# Designing a minibinder for a Mycoplasmopsis transposase

How does a small helical protein cover a surface where oily side chains lie among charged ones? Burying nonpolar groups is favorable, but burying a charge without a partner is costly. This is the problem posed by our target, a Mutator family transposase from Mycoplasmopsis, or possibly one domain of it. All structures and binding changes here are a computational model's predictions, not observations.

Target sequence: MYGVDVDASFVSRVTDKIMLQIVEWQNRPLDKTYAMVFIDGIRFKVKQENKLVEKSVYIVMGYSLDGYKDVLGFWIGESESAKYWIQVLNDLKLKGIQKIYLMASDNLIGISKAIKAVFPKTQIQKCIVHQIRISTKQVNYKDLKEFTQDMKIFINLIT

Starting binder, 81 residues with three helices: GRERRRRRIKNIVLSALYLLVIAFEIYRQIVDDSDDDDGDDDEPESQFKEVFAKVLRMPAEFLKDIKSSEFKEALEEILED

Modelled complex:
Amino acid sequence: MYGVDVDASFVSRVTDKIMLQIVEWQNRPLDKTYAMVFIDGIRFKVKQENKLVEKSVYIVMGYSLDGYKDVLGFWIGESESAKYWIQVLNDLKLKGIQKIYLMASDNLIGISKAIKAVFPKTQIQKCIVHQIRISTKQVNYKDLKEFTQDMKIFINLIT
Amino acid sequence: GRERRRRRIKNIVLSALYLLVIAFEIYRQIVDDSDDDDGDDDEPESQFKEVFAKVLRMPAEFLKDIKSSEFKEALEEILED
């Protein structure tokens, strides 16, 4: 895919056109109370300044008291720590969350300490990711052609 | 009501668009790392496929209850701004 300026120009045009709305969405007001919040992470290695750096995309999801499932936001991080998670949880408070009955997460380093610091009344569910994160079968794209076609579908939806 | 559903759909579509932007950034960074994949590692393509599949599956989980017409209407509203 790399090797042509068209890809860089396309990504720039897409970002410019919708980026203000994406930032507004990321910072949007959330509900005051959630029945459950859970965090899922995707780890990957990238080359940054001639070094391999491991990064994660964290997806925070919630179930409102009305029963609706919602994506609360995305965070990108390079390392896990209680300090990092305190920042993420404080971001959730700034967006309007006051109460979370239950938080579920995988074994994220420092998450339990951060939850107790930021949401001290929240119950913490450990070691239940397989049961709570409704385990859909992992989808494996074994064919690069299929990956390319899925990307084109999403690109057409943006333009 | 109907206005509340339209707002929820718009938020879901925006989350999918943000995931798409993230997926492109991951793809670009993995491609830039491609000359380092000839060593003892046959898994750079496998790592990309796994990350990409997870990124694409998340919007599908939230989009499956949305009609195609509702998706297009929300996307057009977003793009007209």

Each candidate is compared with the parent sequence, the best design so far. Substituted residues always belong to the binder, and the residues they contact belong to the target.

## 1. Positions 51 and 61

What happens with phenylalanine in place of Val51 and tyrosine in place of Glu61, both in helix 2? Predicted affinity is about the same, so the parent stays. Glu61 only grazes Thr136, whereas tyrosine rests against it and Lys69 and hydrogen-bonds to Tyr63. Position 51, however, loses Ile42 as the binder shifts, so gains and losses may cancel.

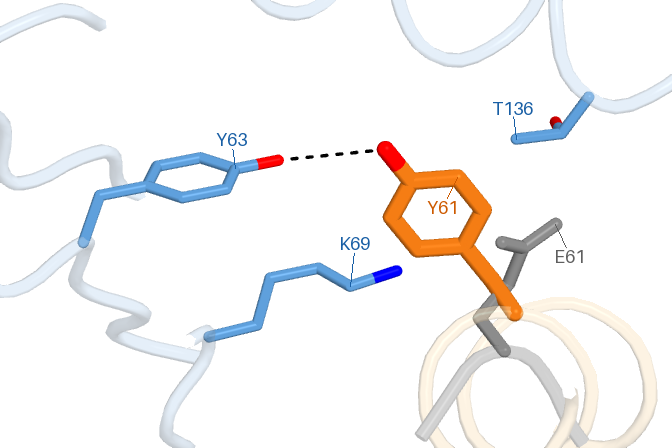
Tyrosine in place of Glu61 near target Tyr63, Lys69 and Thr136, with the old side chain gray, the new one orange and target residues blue. These views use one predicted model apiece and draw its polar contacts as dashes; the text follows the consensus of the predictions, so the two can differ.

## 2. Positions 18 and 26

How does helix 1 respond to leucine in place of both Tyr18 and Ile26? The candidate underperforms badly in silico and is dropped. No reliable pose emerges. In the parent, Tyr18 touches Ile22, Trp25, Gln26 and Phe74, while Ile26 meets Phe44. Leucine probably cannot replace the broad ring, although either substitution could be responsible.

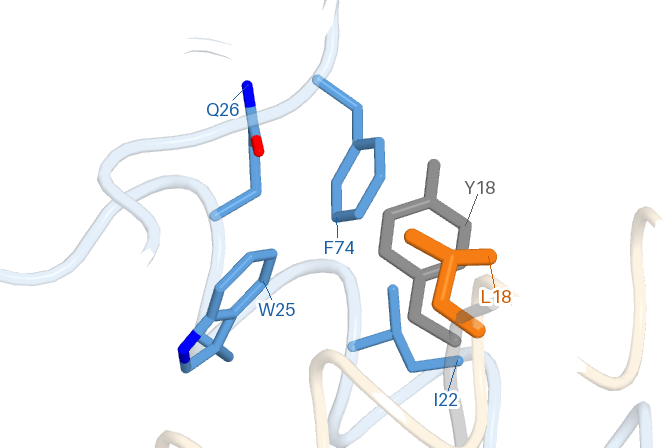
Leucine in place of Tyr18, with target Ile22, Trp25, Gln26 and Phe74.

## 3. Positions 17, 49 and 61

What about tryptophan in place of Leu17 in helix 1, with asparagine in place of Lys49 and serine in place of Glu61 in helix 2? Predicted affinity is lower, and the parent is retained. The model cannot place this candidate with confidence. Leu17 lies against Ile18 while the other two contribute little contact, so crowding by tryptophan is a plausible cause.

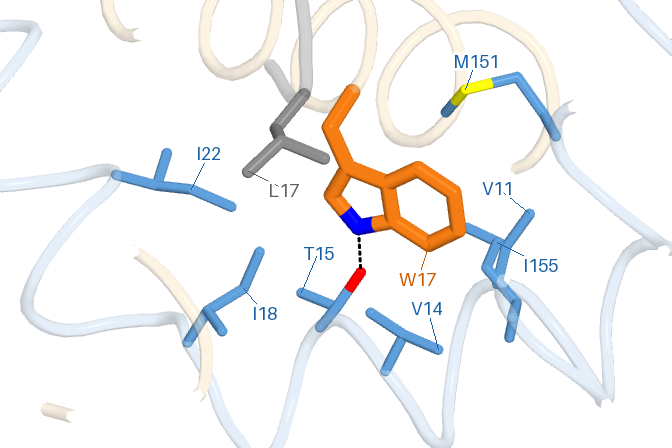
Tryptophan in place of Leu17, with target Val14, Ile18, Ile22 and Met151.

## 4. Positions 15, 20 and 75

Suppose helix 1 takes glutamate in place of Ser15 and lysine in place of Leu20, and helix 3 methionine in place of Leu75: what follows? The set is predicted to impair binding severely and is discarded. Its pose is uncertain. Neither leucine has a steady contact, but Ser15 nestles against Trp25, Val71 and Phe74. Both new charges would face largely nonpolar surroundings, which may be costly.

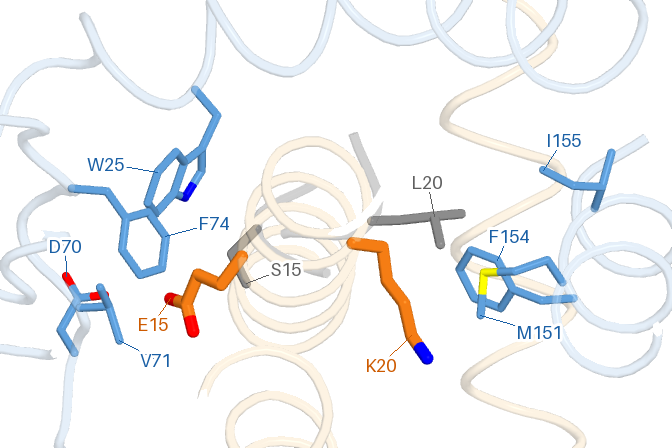
Glutamate in place of Ser15 and lysine in place of Leu20, with target Trp25, Phe74, Met151 and Phe154.

## 5. Positions 33 and 53

What comes of histidine in place of Asp33 in helix 1 and leucine in place of Ala53 in helix 2? Predicted binding hardly changes, and the parent stands. The binder shifts, position 33 loses Lys47, and position 53 trades Tyr141 for Leu144. The contacts seem rearranged to no net benefit.

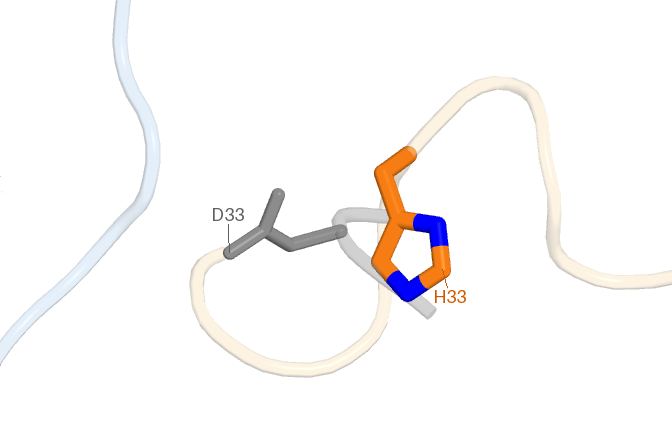
Histidine in place of Asp33, with the old binder laid onto the new pose and no target residue near enough to draw.

## 6. Positions 31, 51 and 56

How does the binder fare with isoleucine in place of Val31 (helix 1) and Val51 (helix 2), plus tyrosine in place of Leu56 (helix 2)? It performs much like the parent in silico and is not kept. In a shifted pose, tyrosine finds Phe147, where leucine had no stable partner. That aromatic pairing may be offset by position 51 losing Ile42. Position 31 stays unengaged.

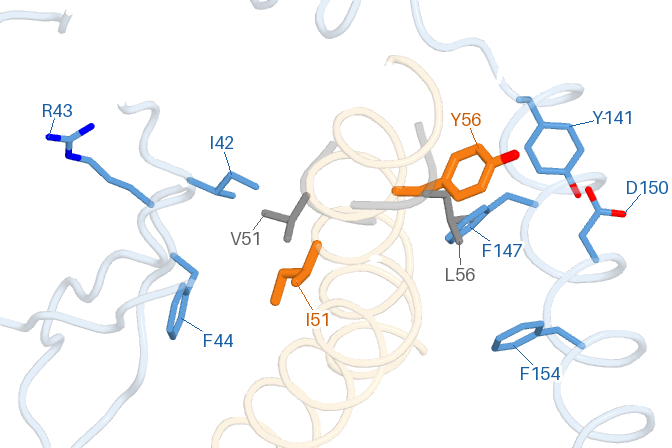
Tyrosine in place of Leu56 and isoleucine in place of Val51, with target Ile42, Phe44 and Phe147.

## 7. Positions 10, 47 and 55

What is the effect of serine in place of Lys10 in helix 1, with valine in place of Gln47 and aspartate in place of Val55 in helix 2? The candidate underperforms in silico, so the parent remains. No dependable pose is found. Lys10 and Gln47 only skim the target, but Val55 covers Ile42, probably a poor neighbor for a carboxylate.

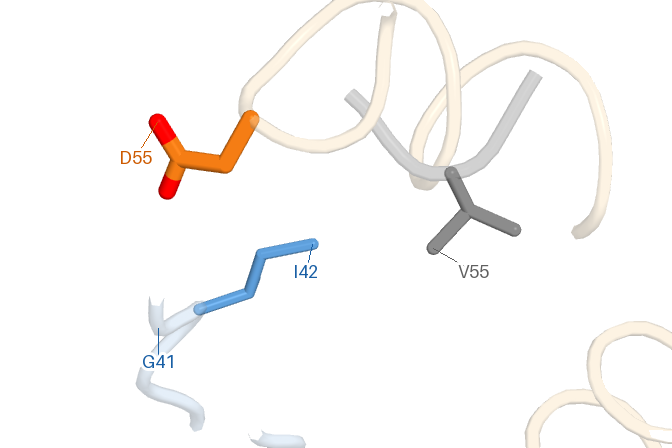
Aspartate in place of Val55, laid onto the earlier design's pose, with target Gly41 and Ile42.

## 8. Positions 15, 20 and 47

What results from alanine in place of Ser15 and isoleucine in place of Leu20 in helix 1, with glutamate in place of Gln47 in helix 2? Predicted affinity is higher, and all three carry forward. Alanine keeps serine's contacts with Trp25, Val71 and Phe74, perhaps sparing the cost of burying a hydroxyl. Ile20 newly reaches Met151, and the binder's Leu17 gains Phe154. Glu47 has no steady partner, so helix 1 is the likelier source of the gain.

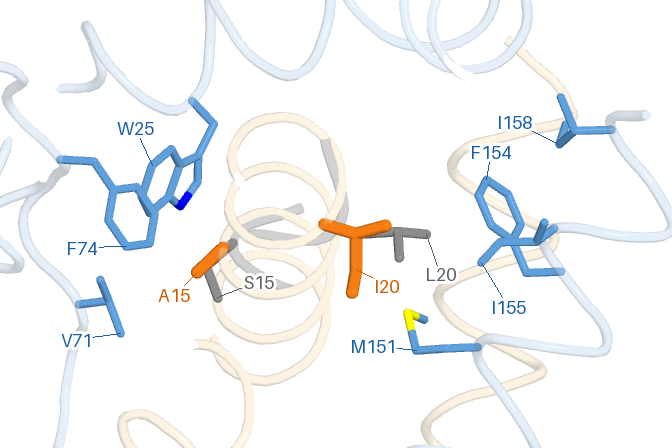
Alanine in place of Ser15 and isoleucine in place of Leu20, with target Trp25, Val71, Phe74 and Met151.

## 9. Positions 14, 15 and 57

How about asparagine in place of Leu14 and tryptophan in place of Ala15 in helix 1, plus leucine in place of Arg57 in helix 2? Predicted affinity is far lower, and none is adopted. The model finds no convincing pose. Arg57 is peripheral, but Leu14 and Ala15 both lie against Trp25. Asparagine removes nonpolar surface there, and tryptophan probably overfills alanine's space.

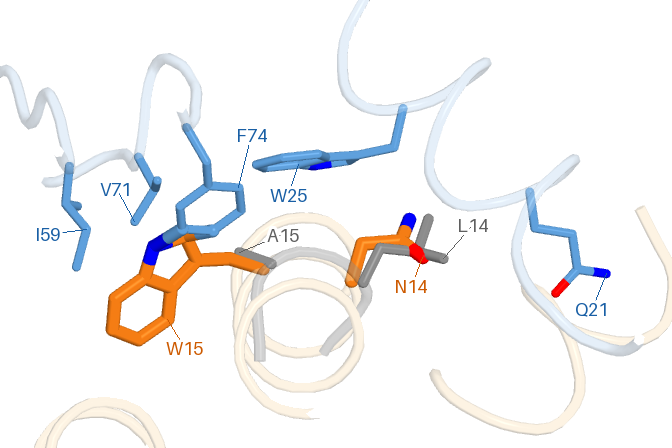
Tryptophan in place of Ala15 and asparagine in place of Leu14, with target Gln21, Trp25, Val71 and Phe74.

## 10. Positions 33 and 58

What changes with asparagine in place of Asp33 in helix 1 and isoleucine in place of Met58 in helix 2? Predicted affinity holds level, leaving the parent in place. Asparagine preserves the hydrogen bond to the backbone of Lys47, which needs no charge. Isoleucine keeps the target's Ile59 but loses Asp40 and Ile42, a loss perhaps balanced by a new hydrogen bond from the binder's Arg57.

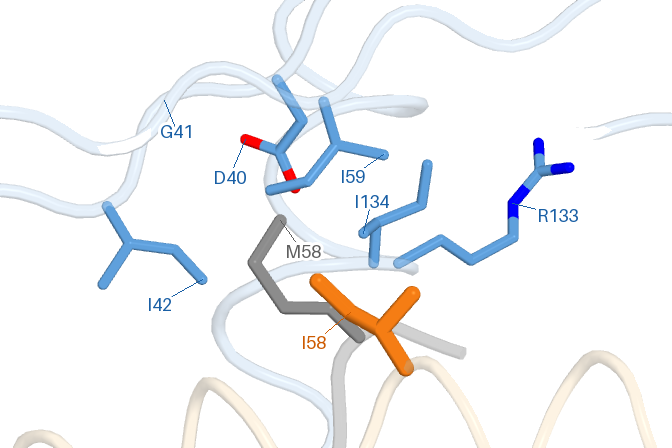
Isoleucine in place of Met58, with target Asp40, Ile42 and Ile59.

## 11. Positions 12, 24 and 58

What follows from methionine in place of Ile12 and valine in place of Phe24 in helix 1, with phenylalanine in place of Met58 in helix 2? This candidate outperforms in silico and becomes the parent sequence. Ile12 has no steady contact, but the longer methionine reaches Lys69, Asp70 and Val71. Val24 gives up Phe10 while retaining Ile155. Phe58 covers Asp40, Ile42 and Ile59 as methionine does, possibly more snugly. No single substitution can claim the credit.

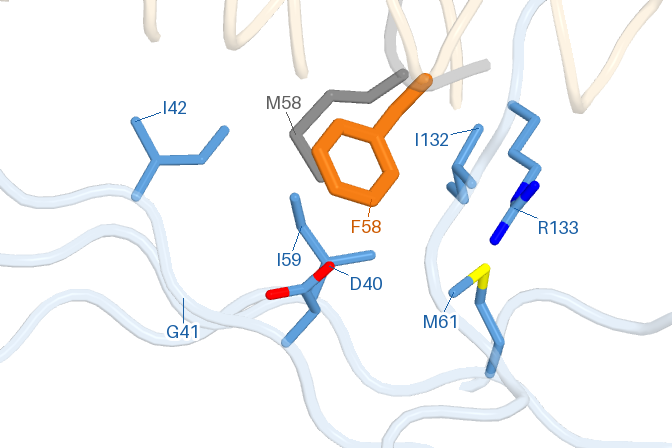
Phenylalanine in place of Met58, with target Asp40, Ile42, Ile59 and Met61.

## 12. Positions 17 and 78

What do arginine in place of Leu17 in helix 1 and phenylalanine in place of Ile78 in helix 3 do? They are predicted to impair binding sharply and are left behind. Position 17 exchanges Phe154 for Ile158, and position 78 loses its backbone hydrogen bond to Gln21. The binder shifts, and its Asn11 lets go of Trp25. A charge on this oily face may be dislodging helix 1.

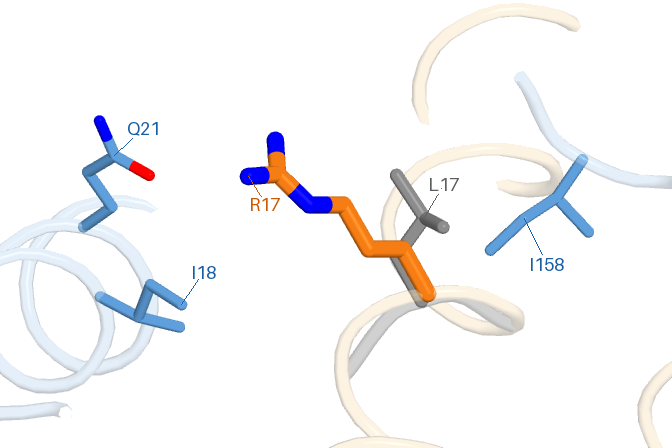
Arginine in place of Leu17, with the old binder laid onto the new pose, near target Ile18, Gln21 and Ile158.

## 13. Positions 15, 52 and 64

What if helix 1 has methionine in place of Ala15, and helix 2 methionine in place of Phe52 and serine in place of Lys64? The candidate falls far below the parent in silico and is set aside. Met52 gains Ile155, and serine removes a like charge near Lys69, neither of which explains the decline. Met15 keeps alanine's partners, but the binder's Met12 loses Lys69, Asp70 and Val71, suggesting that bulk at 15 displaces its neighbor.

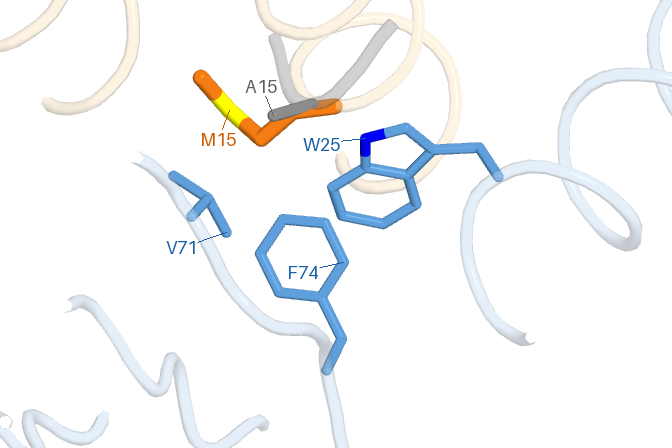
Methionine in place of Ala15, with target Trp25, Val71 and Phe74.

## 14. Positions 47, 78 and 79

What is the outcome with lysine in place of Glu47 in helix 2, and arginine in place of Ile78 and valine in place of Leu79 in helix 3? Predicted affinity drops steeply, so the parent is unchanged. Lys47 finds no lasting partner. Arg78 still hydrogen-bonds to Gln21, but the shorter Val79 only brushes Ile18, which leucine covers. The pose shifts and the binder's Glu61 loses its salt bridge to Lys69, so the damage may be spread out.

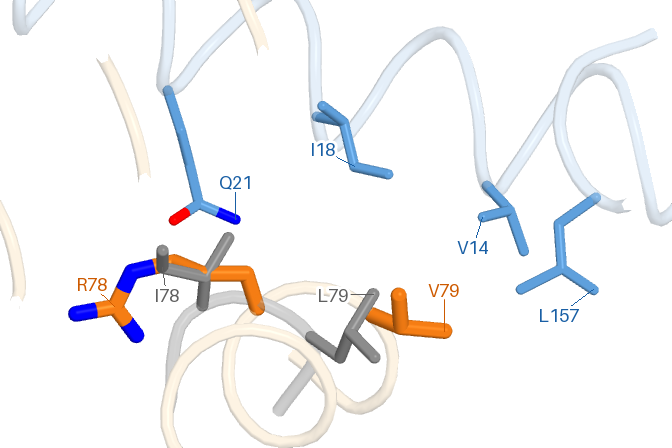
Arginine in place of Ile78 and valine in place of Leu79, with target Ile18, Gln21 and Leu157.

## 15. Positions 59 and 80

What happens with isoleucine in place of Pro59 in helix 2 and asparagine in place of Glu80 near the binder's C-terminus? The pair is predicted to improve binding, and both are kept. Position 59 still meets Phe147, and position 80 still grazes Lys17, so direct contacts explain little. Replacing proline restores a backbone NH and may settle helix 2, where Phe62 gains the target's Ile59.

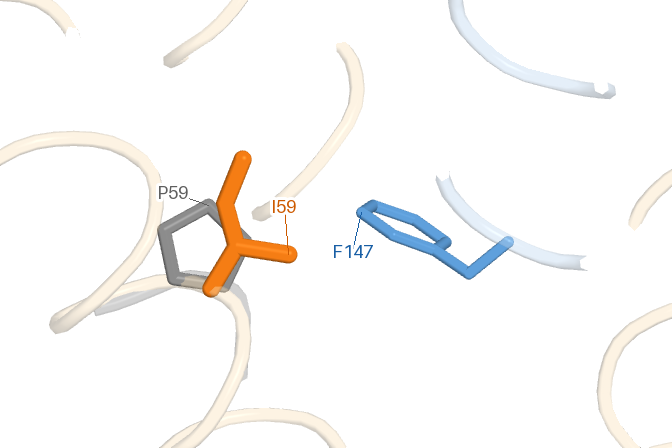
Isoleucine in place of Pro59, with target Phe147.

## 16. Positions 58, 62 and 64

How does helix 2 fare with leucine in place of Phe58, methionine in place of Phe62 and glutamate in place of Lys64? Predicted binding is essentially unchanged, and the parent stays. Glu64 turns repulsion from Lys69 into a salt bridge, but the binder's Glu61 loses its own bridge to that lysine. Leu58 gives up Asp40, and Met62 gives up Ile59 and Met61. The remaining nonpolar contacts apparently suffice.

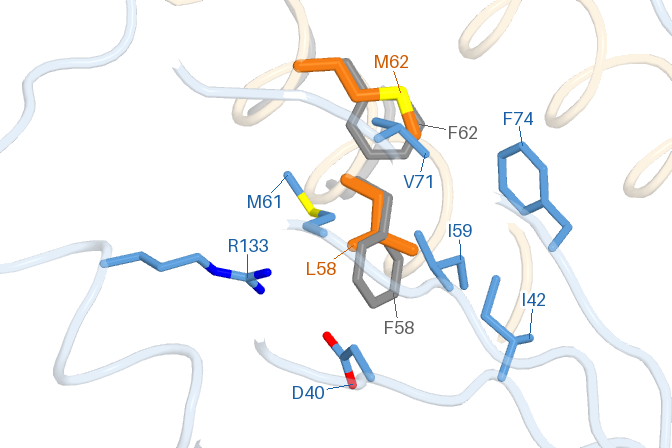
Leucine in place of Phe58 and methionine in place of Phe62, with target Ile42, Ile59, Val71 and Phe74.

## The best design

Candidate 15, which inherits the substitutions of candidates 8 and 11, is best overall. It far outperforms the starting binder in silico, with a confidently modelled interface.

Final sequence: GRERRRRRIKNMVLAALYLIVIAVEIYRQIVDDSDDDDGDDDEPESEFKEVFAKVLRFIAEFLKDIKSSEFKEALEEILND

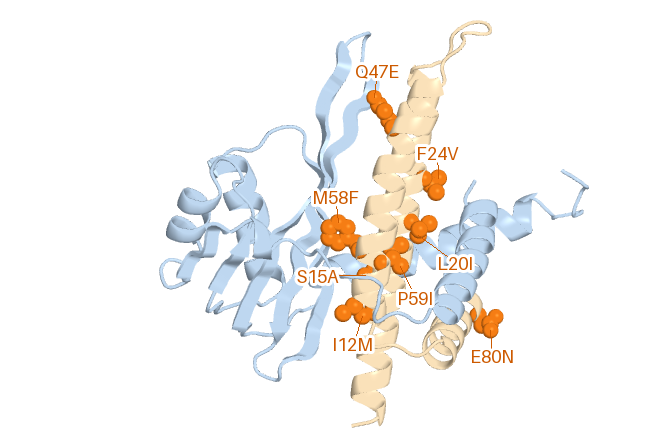
The final complex, with the target pale blue, the binder pale orange and side chains that differ from the start as orange spheres.

## What this target wants

The predictions favor a largely nonpolar helix 1 against the target's Trp25, Val71 and Phe74, with leucine at binder position 14, tiny alanine at 15, tyrosine at 18 and methionine reaching out from 12. Aliphatic residues at 17, 20 and 24 suit the target's Met151, Phe154 and Ile155.

In helix 2, they favor hydrophobic side chains at 58 and 62, not necessarily aromatic, and isoleucine over proline at 59, facing the target's Phe147. Helix 3 appears best served by Ile78 and Leu79 beside the target's Gln21 and Ile18.

Because substitutions come in groups, each preference is an inference. With that caution, the predictions argue against bulk at 15 or 17, charge at 15, 17, 20 or 55, and shorter side chains at 18 or 79.